The target is the BTB domain of the putative BTB/POZ domain-containing protein R765 from Acanthamoeba polyphaga mimivirus.

Target sequence: TNIQLVIKDDSNSITLNVNRDTLCSKIDYFNKMFNNFAESTKEIVSIYVLNAQIVRDLIDSKIYDREITAD

Starting binder sequence: MSDREQMIEALREVLEAVAKEPPSPLRDRIMKLIRKIIRKIEDAEDDDELERLIDVRGQVYEIVAMYRNIPLRFEPIGTLRGREILRLIQ

Backbone model:
Amino acid sequence: TNIQLVIKDDSNSITLNVNRDTLCSKIDYFNKMFNNFAESTKEIVSIYVLNAQIVRDLIDSKIYDREITAD
Amino acid sequence: MSDREQMIEALREVLEAVAKEPPSPLRDRIMKLIRKIIRKIEDAEDDDELERLIDVRGQVYEIVAMYRNIPLRFEPIGTLRGREILRLIQ
């Protein structure tokens, strides 16, 4: 199931369209979130993190095997 | 150890663990983030500032757990529910 993951910090908001099952299989943080909390039923999931760009880059690295670039 | 010193020591242990990961720009960015948080804790002048930094420490743990892909031992802080649980644990 594809969801919108909205990654927010104090300054930025980054939206990713990602497969829920892939997030759960690759990243334990999301496995716990989607299987143990109310977020398991939503098509749009928001998380508040310390640094949205780092978390986005973590997800890209884990899920898509992309090298992290400065752009 | 004071609460401030305990927070700093815990973050230094996390910093050391991240430093052992293979070198990468992502590792370096995470290390820089951890060092910044340690500095903020060292520079905190009142209890209200330190109390807010407890949440920030938990958010550091979440990022590191994601990076190292290790089990998070408590509920995620980045959701509303996770933040409530973290405050209760302290």

All structures and binding outcomes here come from computational prediction, and none has been measured in an experiment.

## Step 1: R73T

What does R73T, in a binder loop, do to predicted binding?

It leaves it about the same, so the starting binder remains the working design. R73 only grazes the target's K32, and threonine makes no lasting contact, although the binder's F74 gains a backbone hydrogen bond to K32. The long, charged side chain seems to contribute little.

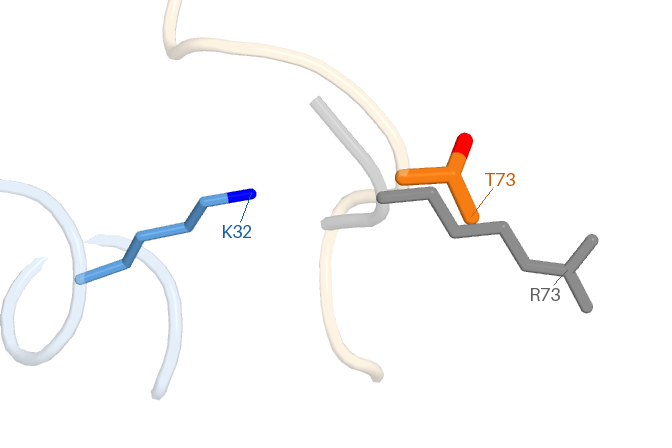
R73T beside the target's K32, with the old side chain in gray, the new one in orange and target residues in blue. Each close-up shows one of several predicted models, with close polar atoms joined by dashes; some don't hold up in repeat predictions, and the text doesn't count them.

## Step 2: V56P

How does the binder fare with V56P in its third helix?

Predicted binding is much stronger, and V56P enters the working design. Valine packs against the target's L50, whereas proline only brushes it. Elsewhere, the binder's M66 gains packing with the target's F30, while binder residues L72, E75 and P76 lose, respectively, a backbone hydrogen bond to the target's K32, packing on F37 and packing on Y29.

The local contact does not explain the gain. Proline restricts the backbone, so it may adjust the helix in a way that seats M66 better.

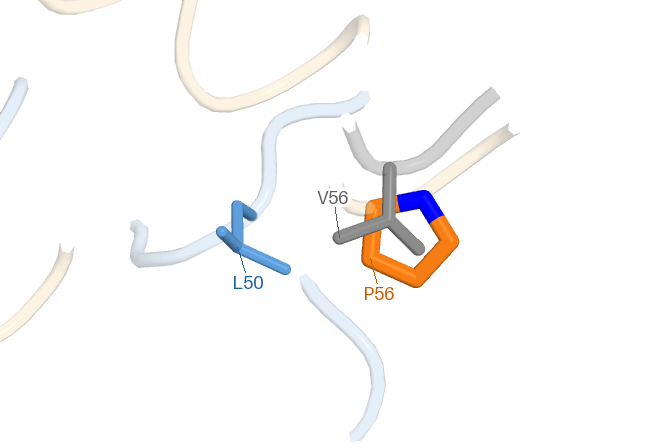
V56P with the target's L50.

## Step 3: I70H

What follows from I70H, in the loop after the binder's third helix?

The variant underperforms badly in silico and is dropped. I70 has only a glancing contact with the target's D28, yet with histidine the binder cannot be placed reliably. So small a contact hardly explains this; perhaps the branched, nonpolar isoleucine helps shape the loop.

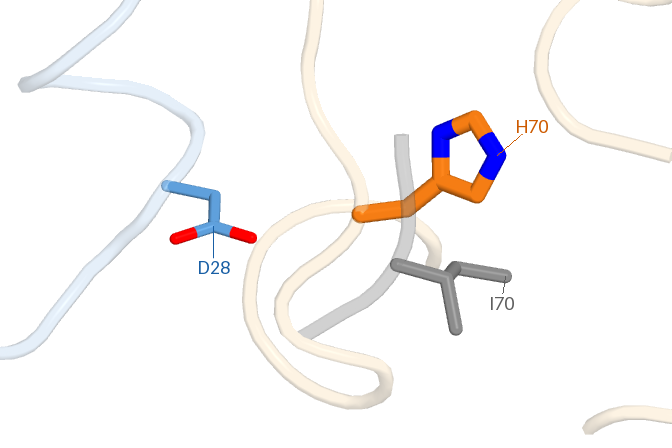
I70H next to the target's D28.

## Step 4: N69G

In the same binder loop, what is the effect of N69G?

It gives a far poorer predicted binder, so N69 stays. Asparagine hydrogen-bonds to the backbone of the target's K26 and D28. Glycine, with no side chain, loses those bonds and merely skims the target's K62, and the binder's M66 loses its packing on the target's F30. The asparagine amide probably pins the loop in place, while glycine lets it flex.

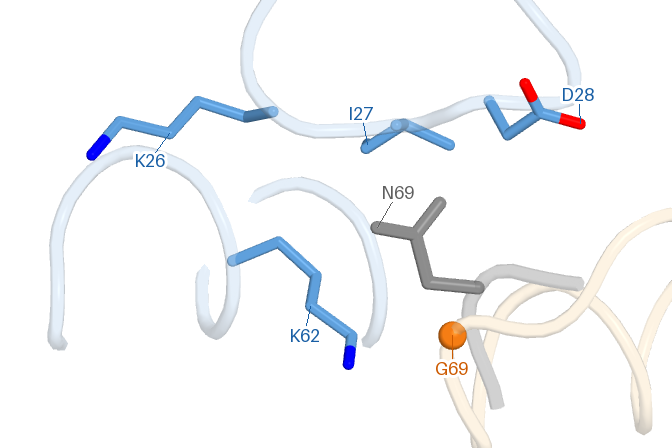
N69G among the target's K26, I27, D28 and K62.

## Step 5: L26I+M66I

How does L26I+M66I, in the binder's second and third helices, compare with the working design?

Predicted binding is far weaker, and neither mutation is kept. L26 rests on the target's L58, and M66 fits among the target's I27, Y29, F30, V55 and L58. The variant has no trustworthy bound position. Isoleucine is also hydrophobic, but it branches near the backbone and may not fit where flexible methionine does. Either mutation, or both, could be responsible.

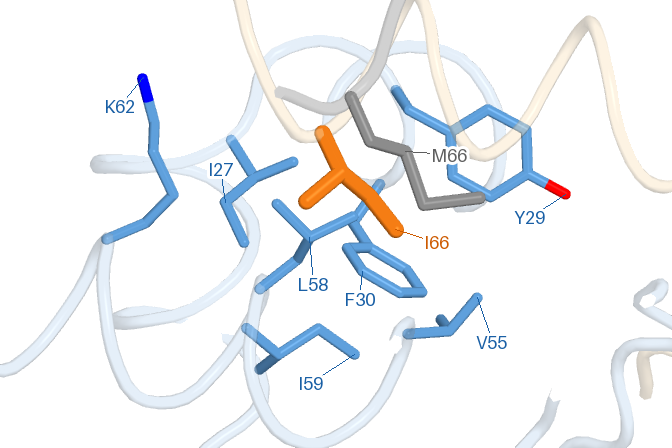
M66I amid the target's I27, Y29, F30, V55, L58, I59 and K62.

## Step 6: L33F+Q59N

What happens with L33F in the binder's second helix and Q59N in its third?

L33F+Q59N underperforms by a wide margin in silico and is set aside. L33 packs against the target's L50 and I54, and Q59 against L50; after the change, the binder's placement is uncertain. Phenylalanine may crowd this patch and asparagine may fall short of it, but the pair cannot separate those effects.

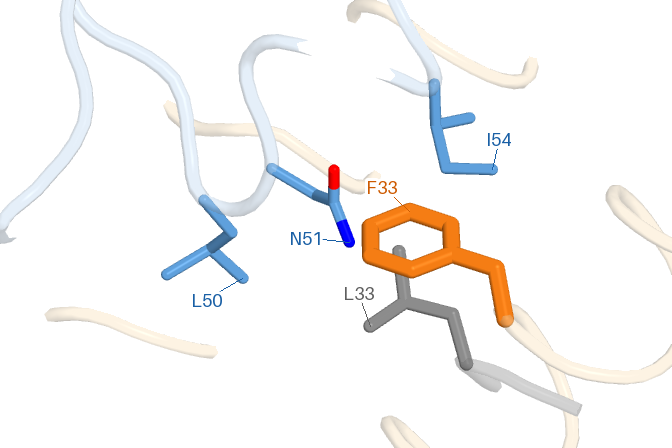
L33F near the target's L50, N51 and I54.

## Step 7: E62Y

What does E62Y do in the binder's third helix?

The result is a much poorer predicted binder, and E62 is retained. Glutamate lies against the target's Y29. Tyrosine could in principle stack with that ring, but no convincing complex emerges. A rigid aromatic group may be too bulky here, or the negative charge may matter.

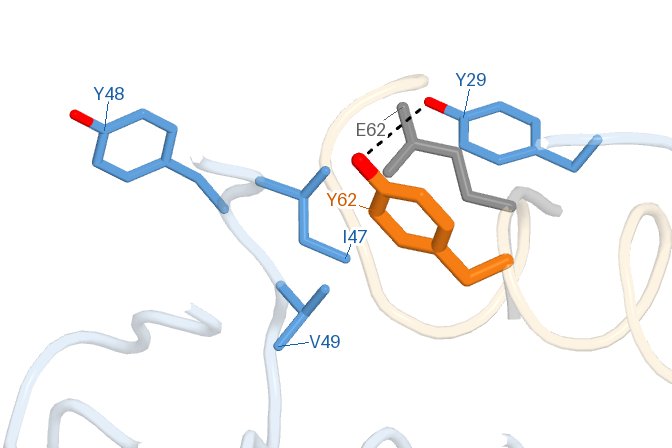
E62Y with the target's Y29, I47, Y48 and V49.

## Step 8: L26A

How does the design respond to L26A in the binder's second helix?

Predicted binding becomes much weaker, so the working design keeps L26. Leucine meets the target's L58, and with alanine the binder finds no dependable position. A methyl group probably covers too little of this nonpolar surface. Leucine's shape may count as well, though the isoleucine in step 5 came with a second mutation.

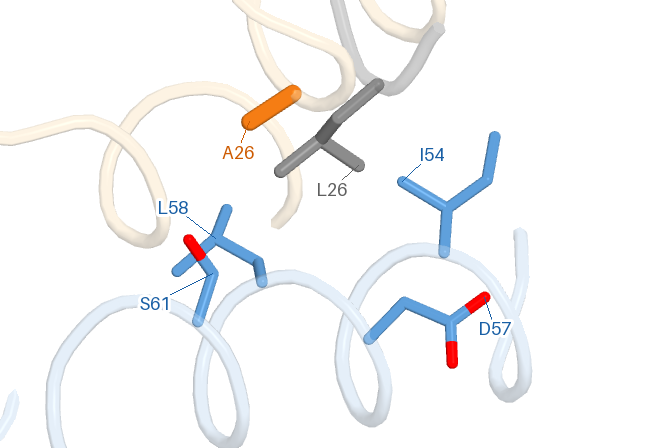
L26A, overlaid on the earlier design's pose, with the target's I54, D57, L58 and S61.

## Step 9: I30F+V60I

What comes of I30F+V60I, in the binder's second and third helices?

This pair strongly underperforms in silico and is discarded. I30 packs on the target's I54, while V60 lies just within reach of the target's L50. With both enlarged, the bound arrangement is unclear. The extra bulk may overfill the interface or disturb the binder's own helix packing, and neither mutation can be singled out.

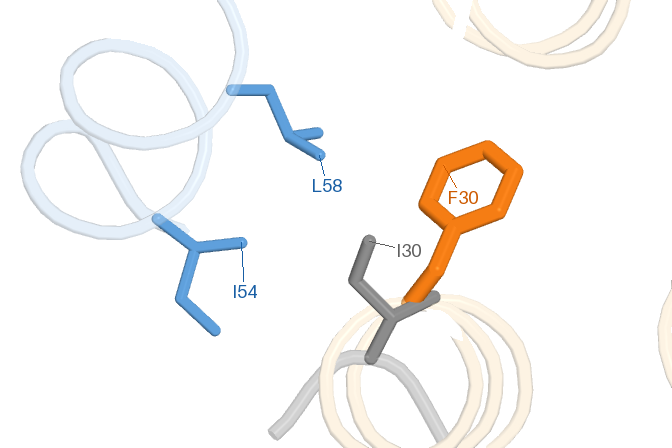
I30F beside the target's I54 and L58.

## Step 10: Q59T

What is the outcome of Q59T in the binder's third helix?

It makes a far poorer predicted binder and is not carried forward. Glutamine packs against the target's L50, but threonine holds no steady contact, and the binder shifts on the target. Like the asparagine in step 6, threonine is shorter than glutamine, which suggests that this position needs reach.

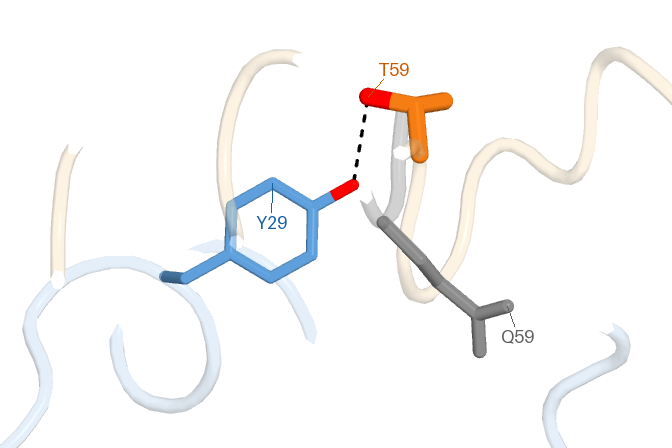
Q59T, with the old binder overlaid on the new pose, and the target's Y29.

## Step 11: Y67L+P71E

How does Y67L+P71E, in the binder's third helix and the following loop, turn out?

Predicted binding is weaker by a large margin, and both original residues stay. Y67 packs on the target's L58 and makes a backbone hydrogen bond with the target's K62, while P71 lightly touches the target's D28 and K32. The variant cannot be positioned with confidence. Losing the broad ring, loosening the loop or placing a negative charge near D28 could each contribute.

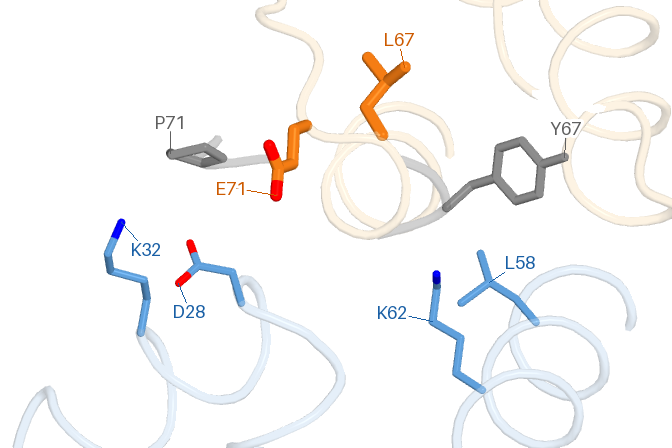
Y67L+P71E, overlaid on the earlier design's pose, with the target's D28, K32, L58 and K62.

## Step 12: L33K+M66F

What does L33K+M66F do in the binder's second and third helices?

The variant falls far below the working design in silico and is dropped. No reliable complex is found, so the packing of L33 on the target's L50 and I54, and of M66 in the patch around the target's Y29, has no clear replacement. Lysine brings charge to a nonpolar surface, and phenylalanine, like isoleucine, is less adaptable than methionine. Both positions change only in pairs, so these explanations are tentative.

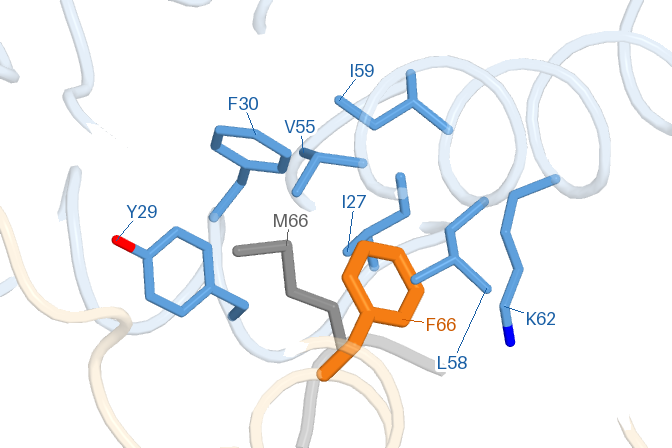
M66F surrounded by the target's I27, Y29, F30, V55, L58, I59 and K62.

## Step 13: Q59K+L80V

How does the binder fare with Q59K in its third helix and L80V in its strand?

Q59K+L80V outperforms the working design in silico, and both mutations are carried forward. Glutamine packs only on the target's L50, whereas lysine extends along the target's Y48, V49 and L50, plausibly using its long hydrocarbon stem. Binder position 80 has no steady target contact before or after. The contacts point toward lysine, but the pair does not establish which mutation brings the gain.

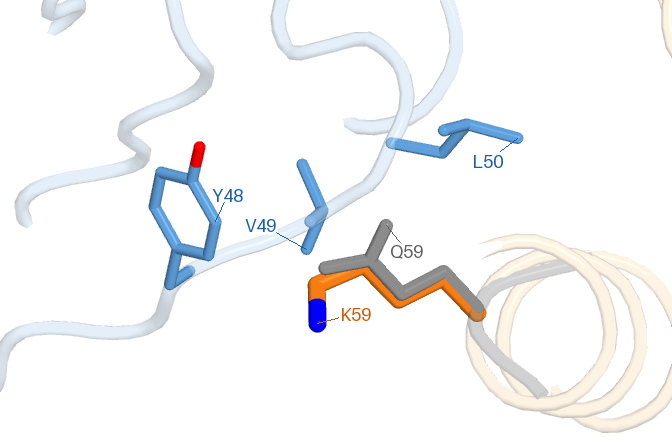
Q59K against the target's Y48, V49 and L50.

## Step 14: K59N

With V80 in place, what does K59N do to the binder?

Predicted binding is much weaker, so K59 stays. Asparagine loses the packing along the target's Y48, V49 and L50, keeping only a faint touch on L50. This single mutation shows that position 59 matters to the prediction, and it fits the idea that lysine and glutamine have a reach that asparagine and threonine lack.

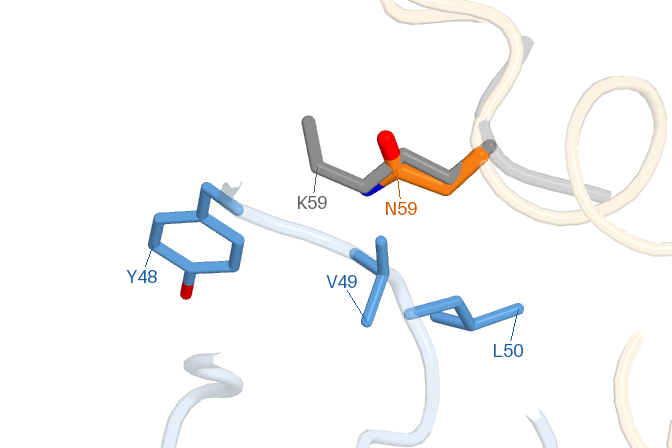
K59N with the target's Y48, V49 and L50.

## Step 15: Q6L

What is the effect of Q6L in the binder's first helix?

It yields a poorer predicted binder and is not kept. Neither residue has a steady target contact, yet the binder's L26, M66 and L72 lose packing on the target's D57, I27 and Y29, respectively. Any effect is presumably indirect, and the contacts do not reveal its cause.

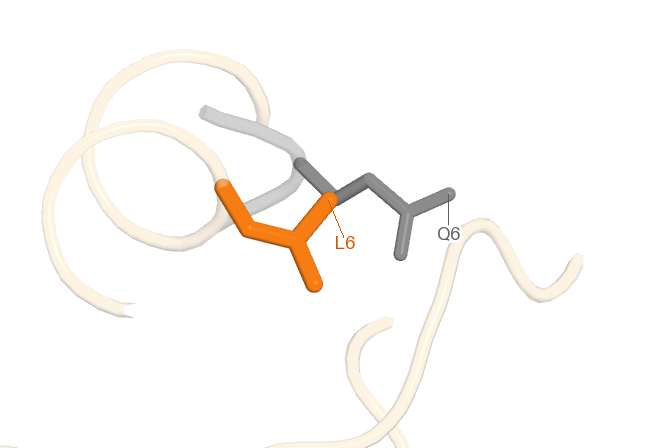
Q6L, with no target residue close enough to be drawn.

## Step 16: D3P+Q6L

What happens with D3P+Q6L, both in the binder's first helix?

Predicted binding is essentially level with the working design, which stays as it is. Neither position contacts the target steadily, before or after. Proline is often tolerated at the start of a helix and may offset the cost of Q6L, but the contacts offer no explanation.

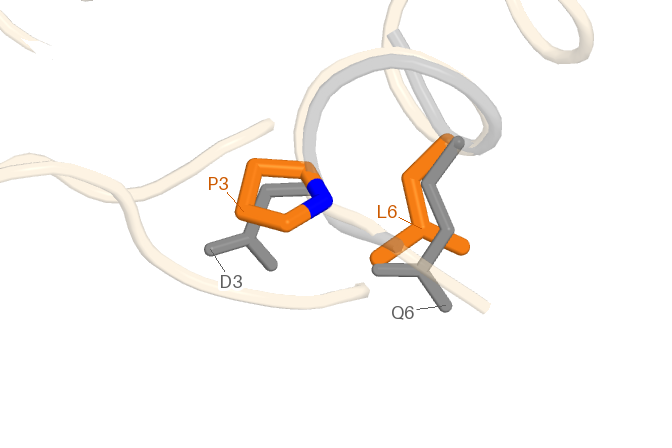
D3P+Q6L, with no target residue near enough to be shown.

## The resulting design

The best design carries V56P+Q59K+L80V. It is a far better predicted binder than the starting one, and its interface is modelled with confidence.

Final binder sequence: MSDREQMIEALREVLEAVAKEPPSPLRDRIMKLIRKIIRKIEDAEDDDELERLIDPRGKVYEIVAMYRNIPLRFEPIGTVRGREILRLIQ

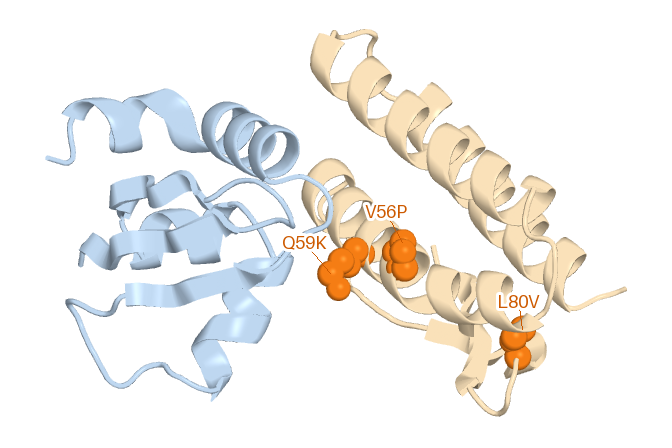
The whole final complex, with the target in pale blue, the binder in pale orange and the side chains that differ from the start as orange spheres.

## What the predictions favor

The predictions favor medium-sized nonpolar side chains on the binder's second helix: L26 against the target's D57 and L58, I30 against I54, and L33 and I37 against L50. The binder's R29 adds packing on the target's I54 and a salt bridge to D57, though it is never varied.

On the third helix, they favor proline at 56, a long side chain such as lysine at 59 along the target's Y48, V49 and L50, and flexible methionine at 66 in the patch formed by the target's I27, Y29, F30, V55 and L58. The binder's E62, I63 and Y67 cover the target's Y29, V55 and L58, respectively. In the following loop, N69 supplies hydrogen bonds to the target's backbone, and L72 rests on the target's Y29.

The mutations to avoid are those that shorten binder positions 26 or 59, remove the amide at 69, or put tyrosine at 62 or histidine at 70. Aromatic residues at 30, 33 and 66, lysine at 33, isoleucine at 26, 60 and 66, and Y67L+P71E also look unfavorable, but that evidence comes only from paired mutations.